The surface this nanobody covers on its target, a Cof-like hydrolase from Lentilactobacillus, is a short exposed strand and the helices beside it, where hydrophobic side chains lie among acidic ones. Nothing here comes from a binding measurement: every structure and outcome is a prediction.

Target sequence: MPDKLAVFDLDGTLCDAGTLAVSAATIAALDHLKATGVLPVVASGRSYYEVKDLLELLDLHTFILANGCYIVYHDQVIQNYQFPTAAIEDVLAVATAHHDAVGFFNQRGFAISEMTPLTRQHVARMRVTNVPIDRYYYRHAPVNFLNLYMTGEKDAAYQARFKDQLSILRYAPDAVDVMPTTVSKASGILKIKARLHQPSAPVYVFGDQNNDLSMFDLADYGIAMRQSSAPLKQKAAYVATSAHGVLEGLKHYQLIK

Starting nanobody: QVQLVESGGGLVQAGGSLRLSCAASGYTFSTYAMGWFRQAPGKEREGVAAMSKDGIVSLYADSVKGRFTISRDKGKNTVYLQMDSLKPEDTATYYCAAFRSLRYFGNPEHWGQGTQVTVSS

Predicted starting complex, target first:
């Protein structure tokens, strides 16, 4: 039974941002954690279809995906948030009034409501090809979370309209994630801790961006990567100084040799 | 029958670049994860880089990460190894390989014939 929890963001932490490239040393470190009573967990904004082969390569069976909308504990799905149709249509109505495109995401795929100059720019930056266009995707497929493709000057209007219902989390100059306020990477960690035999087990968190701040607030030990934002470094118990910040942090806390 | 044919090897000066290609035939390209191995004279064959079936996930040996980049072109049934900042210790025969998935990187199902890369100091 694990007596410690180690939670890792993916992009810029366990793997290279955007490319999901990993090193053999990272795999060896995760194998050591599993063998020595530490439960390794991924916490990511990505959907399962994006990371399935990576999770298999890393041999990880507990993970928080879609920013907490989809949670698996020892190969058992313990959360699969279903965005209500009425809430999706409310977002679409506001987006239509602002001329903003919407993305619909689940654990098997996605579609966008329309291709605009901004969404074309965004998918090119993110190196996404074969982008499905289906404004009514939510009528025939489940939706875990949404994207809004907009620049930051519109954030306040959406935040005011959906106050207390939806979180709007910017991840790119031209895109935000949209999910219920009750769902986050941090709430996912709490759900996993509740399943542990030792729910007081120490939590180590590894991250690099402001979207990891809530996990760091929850963690017993926050480890920031060397490229991390200043706010995240200020919350960190340890700030890595090398390019291999996950390995450095694990060694610092004697979780690997 | 699955066939893998490497090309793009040669002689290059230290610090230089080379791009290896592996043309695959006899299967649907999305059936296999693909990778590169190398073997220097008198040494054991070692894994260099691999990429998942869909081209989303990649794995690198620590000795090449940040210098080498694996990629796939689905339209041409080809996998590439871009090798930058080459060092004399990168001198080896490079082999393309196909696997059921990335977790079988150590046990490929199919191998190419190899292409020589020589890095001079």
């Amino acid at each position: 039974m694990p007596d410690k929890l180690a939670v890792f963001d993916l992009d810029g932490t366990l793997c290279d941002a955007g490319t999901l490239a990993v090193s053999a040393a990272t795999i060896a470190a995760l194998d050591h954690l599993k063998a020595t009573g530490v439960l390794p967990v991924v916490a990511s904004g990505r959907s399962y279809y994006e990371v399935k082969d990576l999770l298999e390569l890393l041999d990880l069976h507990t993970f928080i995906l879609a920013n907490g909308c989809y949670i698996v504990y020892h190969d058992q799905v313990i959360q699969n948030y279903q965005f209500p149709t009425a809430a999706i249509e409310d977002v679409l109505a506001v987006a239509t009034a602002h001329h903003d495109a919407v993305g619909f995401f689940n654990q098997r795929g996605f579609a966008i409501s329309e291709m605009t100059p901004l969404t074309r720019q965004h998918v090119a930056r993110m190196r996404v090809t074969n982008v499905p266009i289906d404004r009514y995707y939510y009528r025939h497929a489940p939706v875990n979370f949404l994207n809004l493709y907009m620049t930051g000057e519109k954030d306040a209007a959406y935040q005011a309209r959906f106050k207390d219902q939806l979180s709007i989390l910017r991840y790119a100059p031209d895109a935000v994630d949209v999910m219920p306020t009750t769902v986050s990477k941090a709430s996912g960690i709490l759900k996993i801790k509740a399943r542990l035999h030792q729910p007081s087990a120490p939590v180590y968190v590894f991250g690099d961006q402001n979207n990891d701040l809530s996990m760091f607030d929850l963690a017993d030990y926050g480890i920031a990567m060397r490229q991390s934002s200043a706010p995240l470094k200020q919350k960190a118990a340890y700030v890595a100084t090398s390019a291999h910040g996950v390995l450095e942090g694990l060694k610092h806390y004697q979780l690997i040799k | 029958q699955v066939q893998l044919v490497e090309s793009g090897g040669g002689l290059v000066q230290a610090g230089g670049s080379l791009r290896l290609s592996c043309a695959a035939s006899g299967y649907t390209f999305s059936t296999y994860a693909m990778g590169w191995f190398r073997q220097a004279p008198g040494k054991e064959r070692e894994g260099v880089a691999a990429m998942s079936k869909d081209g989303i996930v990649s794995l690198y040996a620590d000795s090449v990460k940040g210098r080498f980049t694996i990629s796939r072109d689905k339209g041409k049934n080809t996998v590439y190894l871009q090798m930058d900042s080459l060092k004399p210790e990168d001198t080896a025969t490079y082999y393309c390989a196909a696997f059921r998935s990335l977790r079988y990187f150590g046990n490929p199902e199919h191998w190419g014939q190899g292409t020589q890369v020589t890095v001079s100091s």

Numbering is sequential along each chain, with no antibody scheme applied.

The first variant changes binder serine 58 to tyrosine, in CDR2, where the serine's backbone hydrogen-bonds to the backbones of target Leu20 and Val22. The result is predicted to be a weaker binder than the starting design, which stays the running best. No reliable bound arrangement emerges, but a bulky ring could plausibly disturb the close backbone pairing.

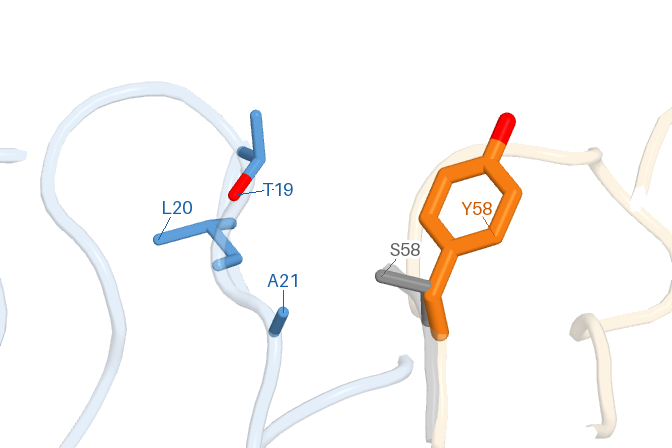
Serine 58 to tyrosine near target Thr19, Leu20 and Ala21, with the old side chain gray, the new one orange and target residues blue. Here and below, any dashes link polar atoms that lie close in one sampled model; the discussion ignores those that don't recur across predictions.

Changing serine 52 to alanine alters a CDR2 residue that rests against target Asp53. This hurts predicted binding, and serine stays. The variant cannot be placed on the target with confidence. Since alanine lacks only the hydroxyl, a polar group may matter beside that carboxylate.

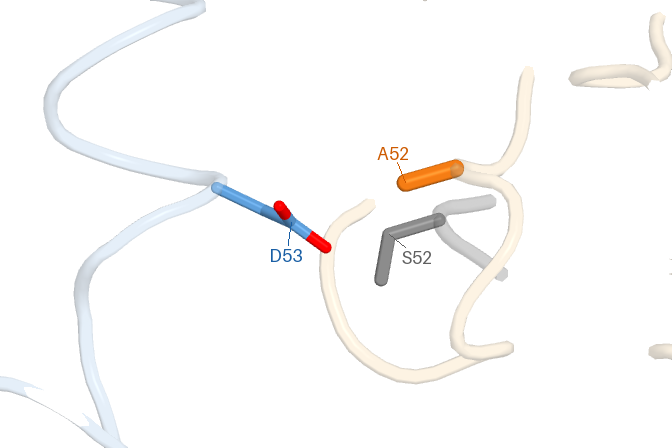
Serine 52 to alanine, with target Asp53.

Next is aspartate 54 to arginine, at a CDR2 position whose negative charge sits close to that of target Asp53. The modelled hold is neither clearly tighter nor looser, so the change is not kept. Arginine does replace the like-charge pairing with a salt bridge to target Asp53. Perhaps water screens these charges enough that neither pairing counts for much.

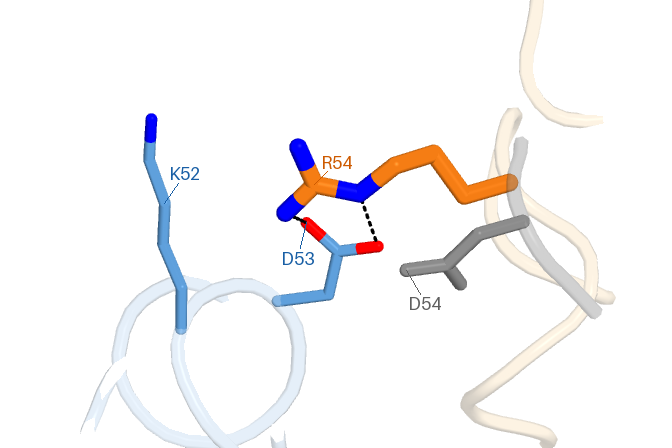
Aspartate 54 to arginine, with target Lys52 and Asp53.

Methionine 34 to leucine changes a CDR1 residue with no consistent target contact. Judged against the running best, the predicted hold is firmer, and leucine is carried forward. It makes no lasting contact either, but binder Arg103 now lies against target Asp59, while binder Ser52 loses its packing against target Asp53. This position usually faces the nanobody core, so it may influence how the loops sit, though the contacts do not establish a cause.

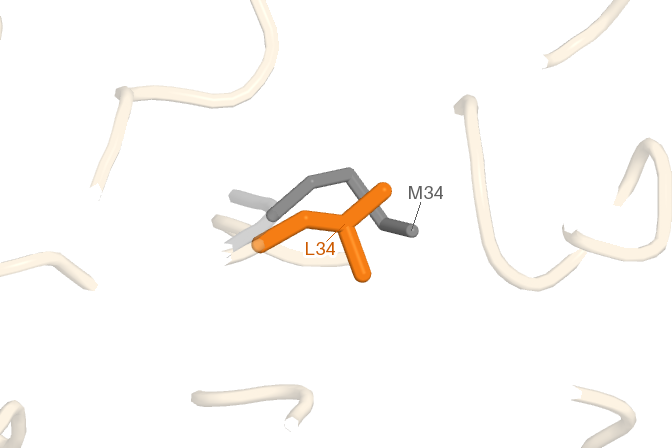
Methionine 34 to leucine, with no target residue near enough to draw.

Serine 52 to asparagine replaces a side chain that now only grazes target Asp53. It is predicted to strengthen binding and joins Leu34 in the running best. The asparagine hydrogen-bonds to target Asp53, although binder Asp62 loses its bond to the backbone of target Ala25. The longer amide probably reaches the carboxylate more easily than serine does, which also fits the setback with alanine, whose side chain cannot donate a hydrogen bond.

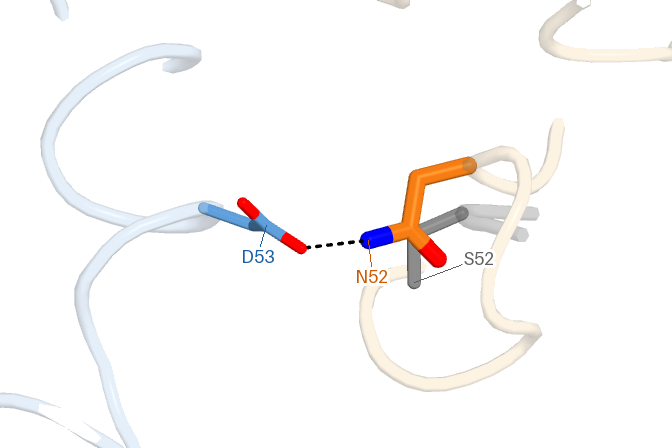
Serine 52 to asparagine, with target Asp53.

In this background, binder Ser58 pairs with target Val22 through the backbone. Upon changing serine 58 to asparagine, the complex is expected to form far less readily, so serine stays. The modelled placement is too uncertain to read contacts from. Even a modestly larger polar side chain may crowd the paired strands.

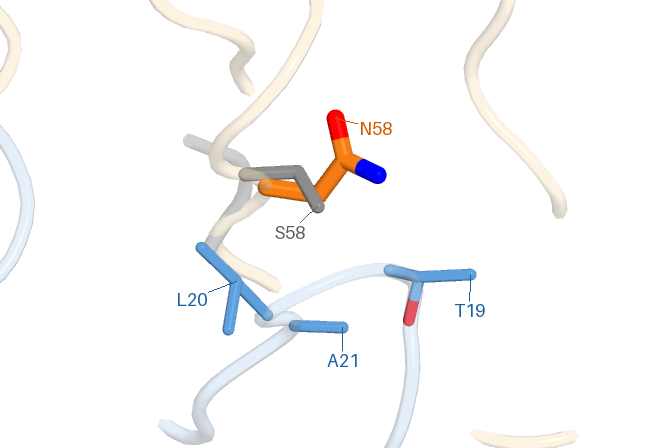
Serine 58 to asparagine, with target Thr19, Leu20 and Ala21.

Leucine 59 to phenylalanine alters the neighboring CDR2 residue, which nestles against target Ser23, Ala24 and Ile27. This variant is computed to be a much weaker binder than the running best and is dropped. It has no dependable bound structure. A likely explanation is that the larger, rigid ring fits poorly where branched leucine sits, despite both being hydrophobic.

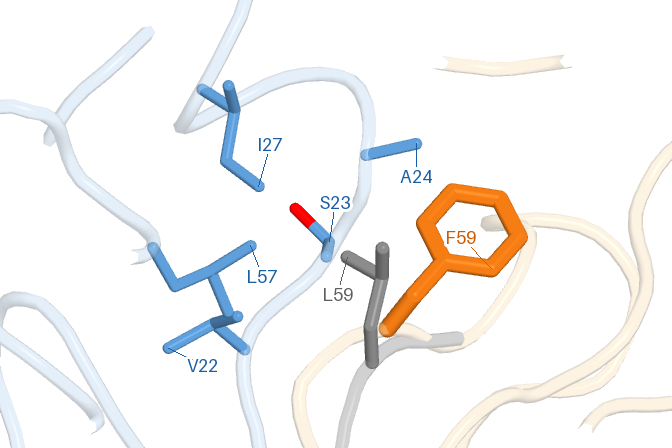
Leucine 59 to phenylalanine, laid onto the earlier design's pose, with target Val22, Ser23, Ala24, Ile27 and Leu57.

Serine 58 to tyrosine is now evaluated with binder Leu34 and Asn52 in place, where the serine's backbone bonds to target Val22. The change badly hurts predicted binding and is discarded. Again the complex is poorly defined, suggesting that the improvements elsewhere do not make room for the ring.

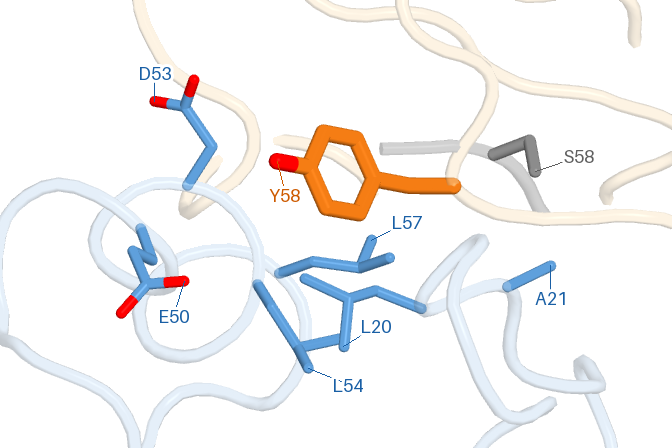
Serine 58 to tyrosine, with target Leu20, Ala21, Glu50, Asp53, Leu54 and Leu57.

Another change at this backbone partner of target Val22 is serine 58 to aspartate. The computed hold is far looser, and the running best stands. No trustworthy contacts can be assigned. Negative charge may be unwelcome near an acidic surface, but neutral asparagine also fares badly, so size is the simpler shared explanation.

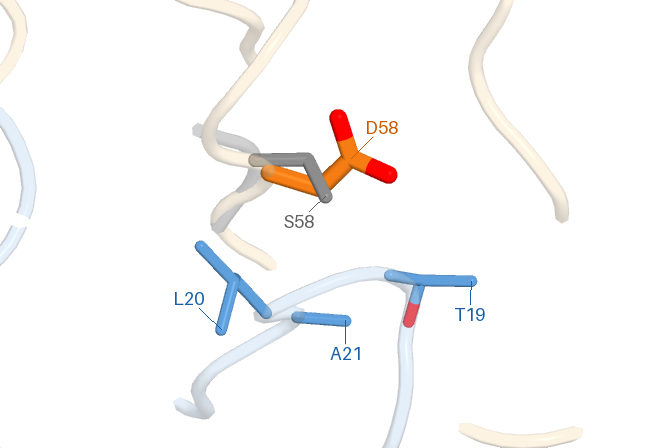
Serine 58 to aspartate, with target Thr19, Leu20 and Ala21.

Glutamate 109 to aspartate shortens a CDR3 side chain that has no regular contact with the target. Compared with the running best, the predicted hold is about the same, and glutamate stays. Aspartate finds no steady partner either, so keeping the same charge outside the interface probably alters little.

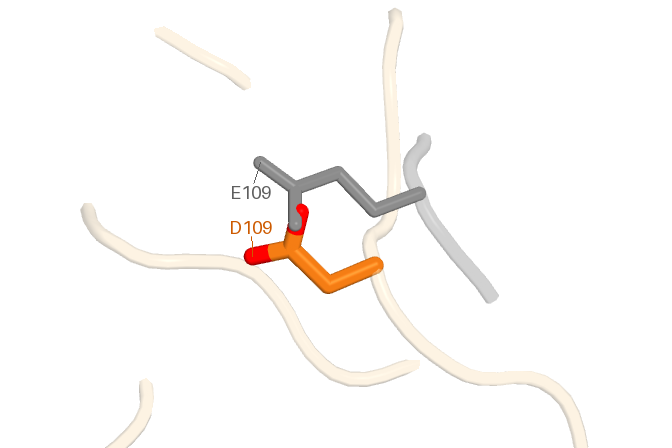
Glutamate 109 to aspartate, with no target residue close enough to show.

Leucine 59 to glutamate puts a charge on the residue lying against target Ser23, Ala24 and Ile27. It is predicted to weaken binding greatly, so leucine is retained. The variant settles into no convincing position. Burying a carboxylate against nonpolar groups should be costly, and together with phenylalanine this suggests that both shape and hydrophobicity matter here.

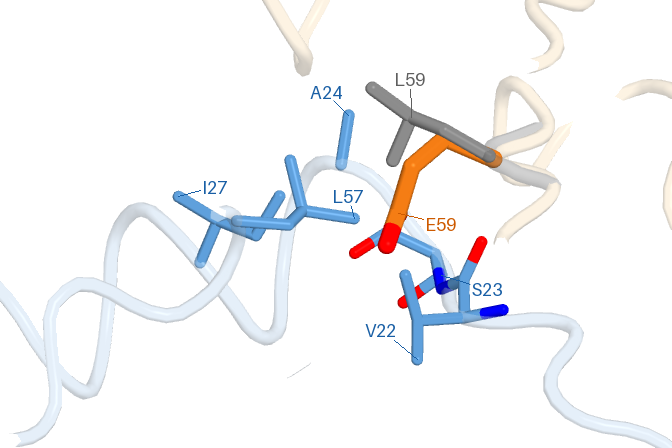
Leucine 59 to glutamate, laid onto the earlier design's pose, with target Val22, Ser23, Ala24, Ile27 and Leu57.

Serine 58 to isoleucine brings a branched hydrophobic side chain to the backbone pairing with target Val22. With this change, the complex is predicted to form much less readily, and serine remains. The bound geometry is again uncertain. Aromatic, amide, acidic and aliphatic replacements are all larger than serine, which points to limited space, though a role for serine's own hydroxyl is also possible.

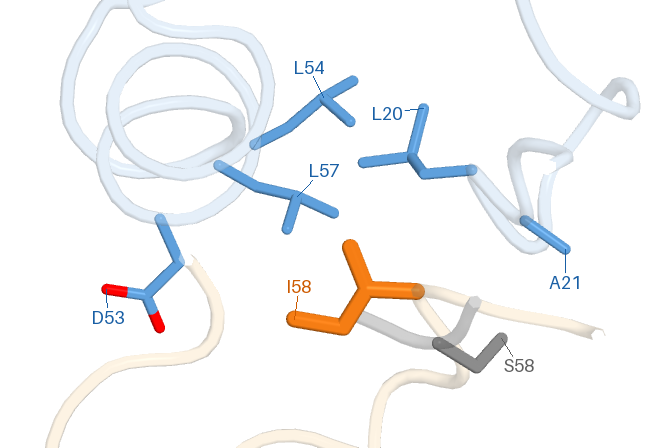
Serine 58 to isoleucine, with target Leu20, Ala21, Asp53, Leu54 and Leu57.

Leucine 102 to methionine changes a CDR3 residue that leans on target Leu57. This variant is predicted to be a far stronger binder and becomes the running best. Methionine touches the same target leucine, and the contact differences lie elsewhere. Binder Tyr104 now packs against target Ile27 and Ala28, binder Asp62 regains its bond to the backbone of target Ala25, and binder Leu59 loses contact with target Ser23. The flexible, unbranched side chain may let CDR3 settle more snugly against the helices.

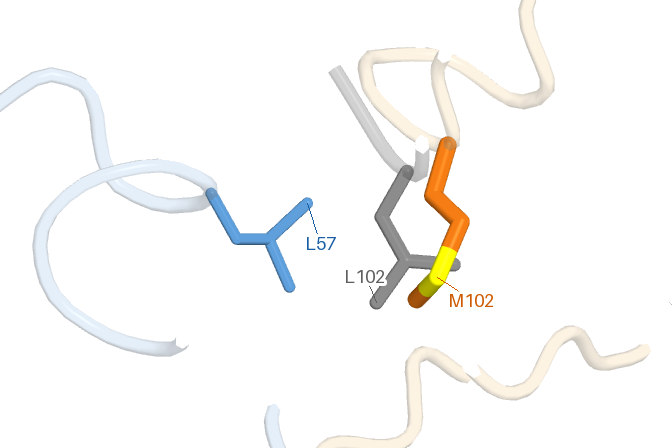
Leucine 102 to methionine, with target Leu57.

Arginine 103 to aspartate reverses a charge in CDR3. The arginine forms a salt bridge with target Asp31, hydrogen-bonds to the backbones of target Leu57 and Leu58, and lies against that same Leu57. The change severely hurts modelled binding, so arginine stays. Aspartate loses those interactions and puts a negative charge near target Asp31. That combination probably explains the drop, which renewed contact between binder Leu59 and target Ser23 does not offset.

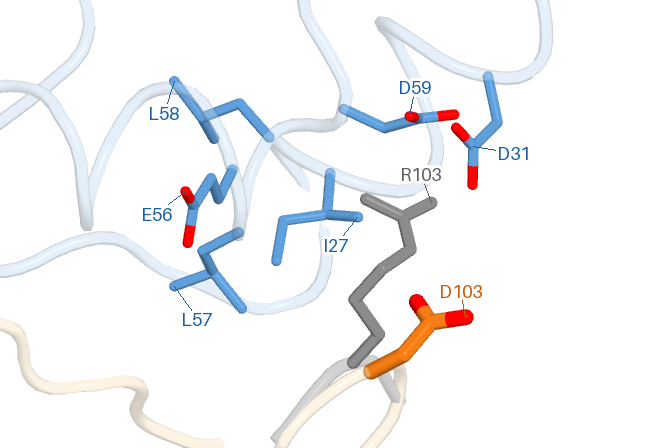
Arginine 103 to aspartate, with target Ile27, Asp31, Glu56, Leu57, Leu58 and Asp59.

The best design overall combines methionine 34 to leucine, serine 52 to asparagine and leucine 102 to methionine. It is predicted to bind far better than the start, and its interface is modelled with confidence.

Final sequence: QVQLVESGGGLVQAGGSLRLSCAASGYTFSTYALGWFRQAPGKEREGVAAMNKDGIVSLYADSVKGRFTISRDKGKNTVYLQMDSLKPEDTATYYCAAFRSMRYFGNPEHWGQGTQVTVSS

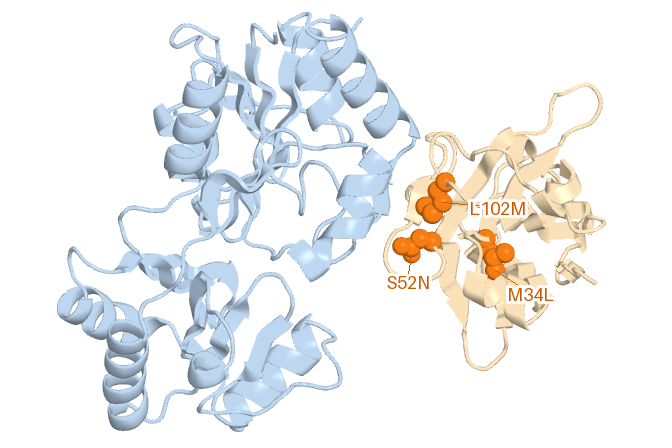
The whole final complex, with the target pale blue, the binder pale orange and side chains that differ from the start as orange spheres.

For this target, the predictions favor a binder that pairs its backbone with the exposed strand, using Ser58 and Tyr60 to hydrogen-bond to target Leu20, Val22 and Ala24. Alongside, binder Val57 and Leu59 cover the hydrophobic patch that includes target Ile27, Leu54 and Leu57. In the binder's framework, Asp62 bonds to target Ser23 and Ala25, and Lys65 forms a salt bridge with target Asp16, though no variant tests their importance.

Around that core, the favored binder has a hydrogen-bonding asparagine at 52 for target Asp53, a flexible methionine at 102 against target Leu57, and a positive arginine at 103 facing target Asp31. Its Tyr104 covers target Ile27 and Ala28, and its Leu34 appears to help indirectly. The predictions argue against larger side chains at binder position 58, an aromatic ring or an acid at 59, loss of the polar group at 52, and a negative charge at 103.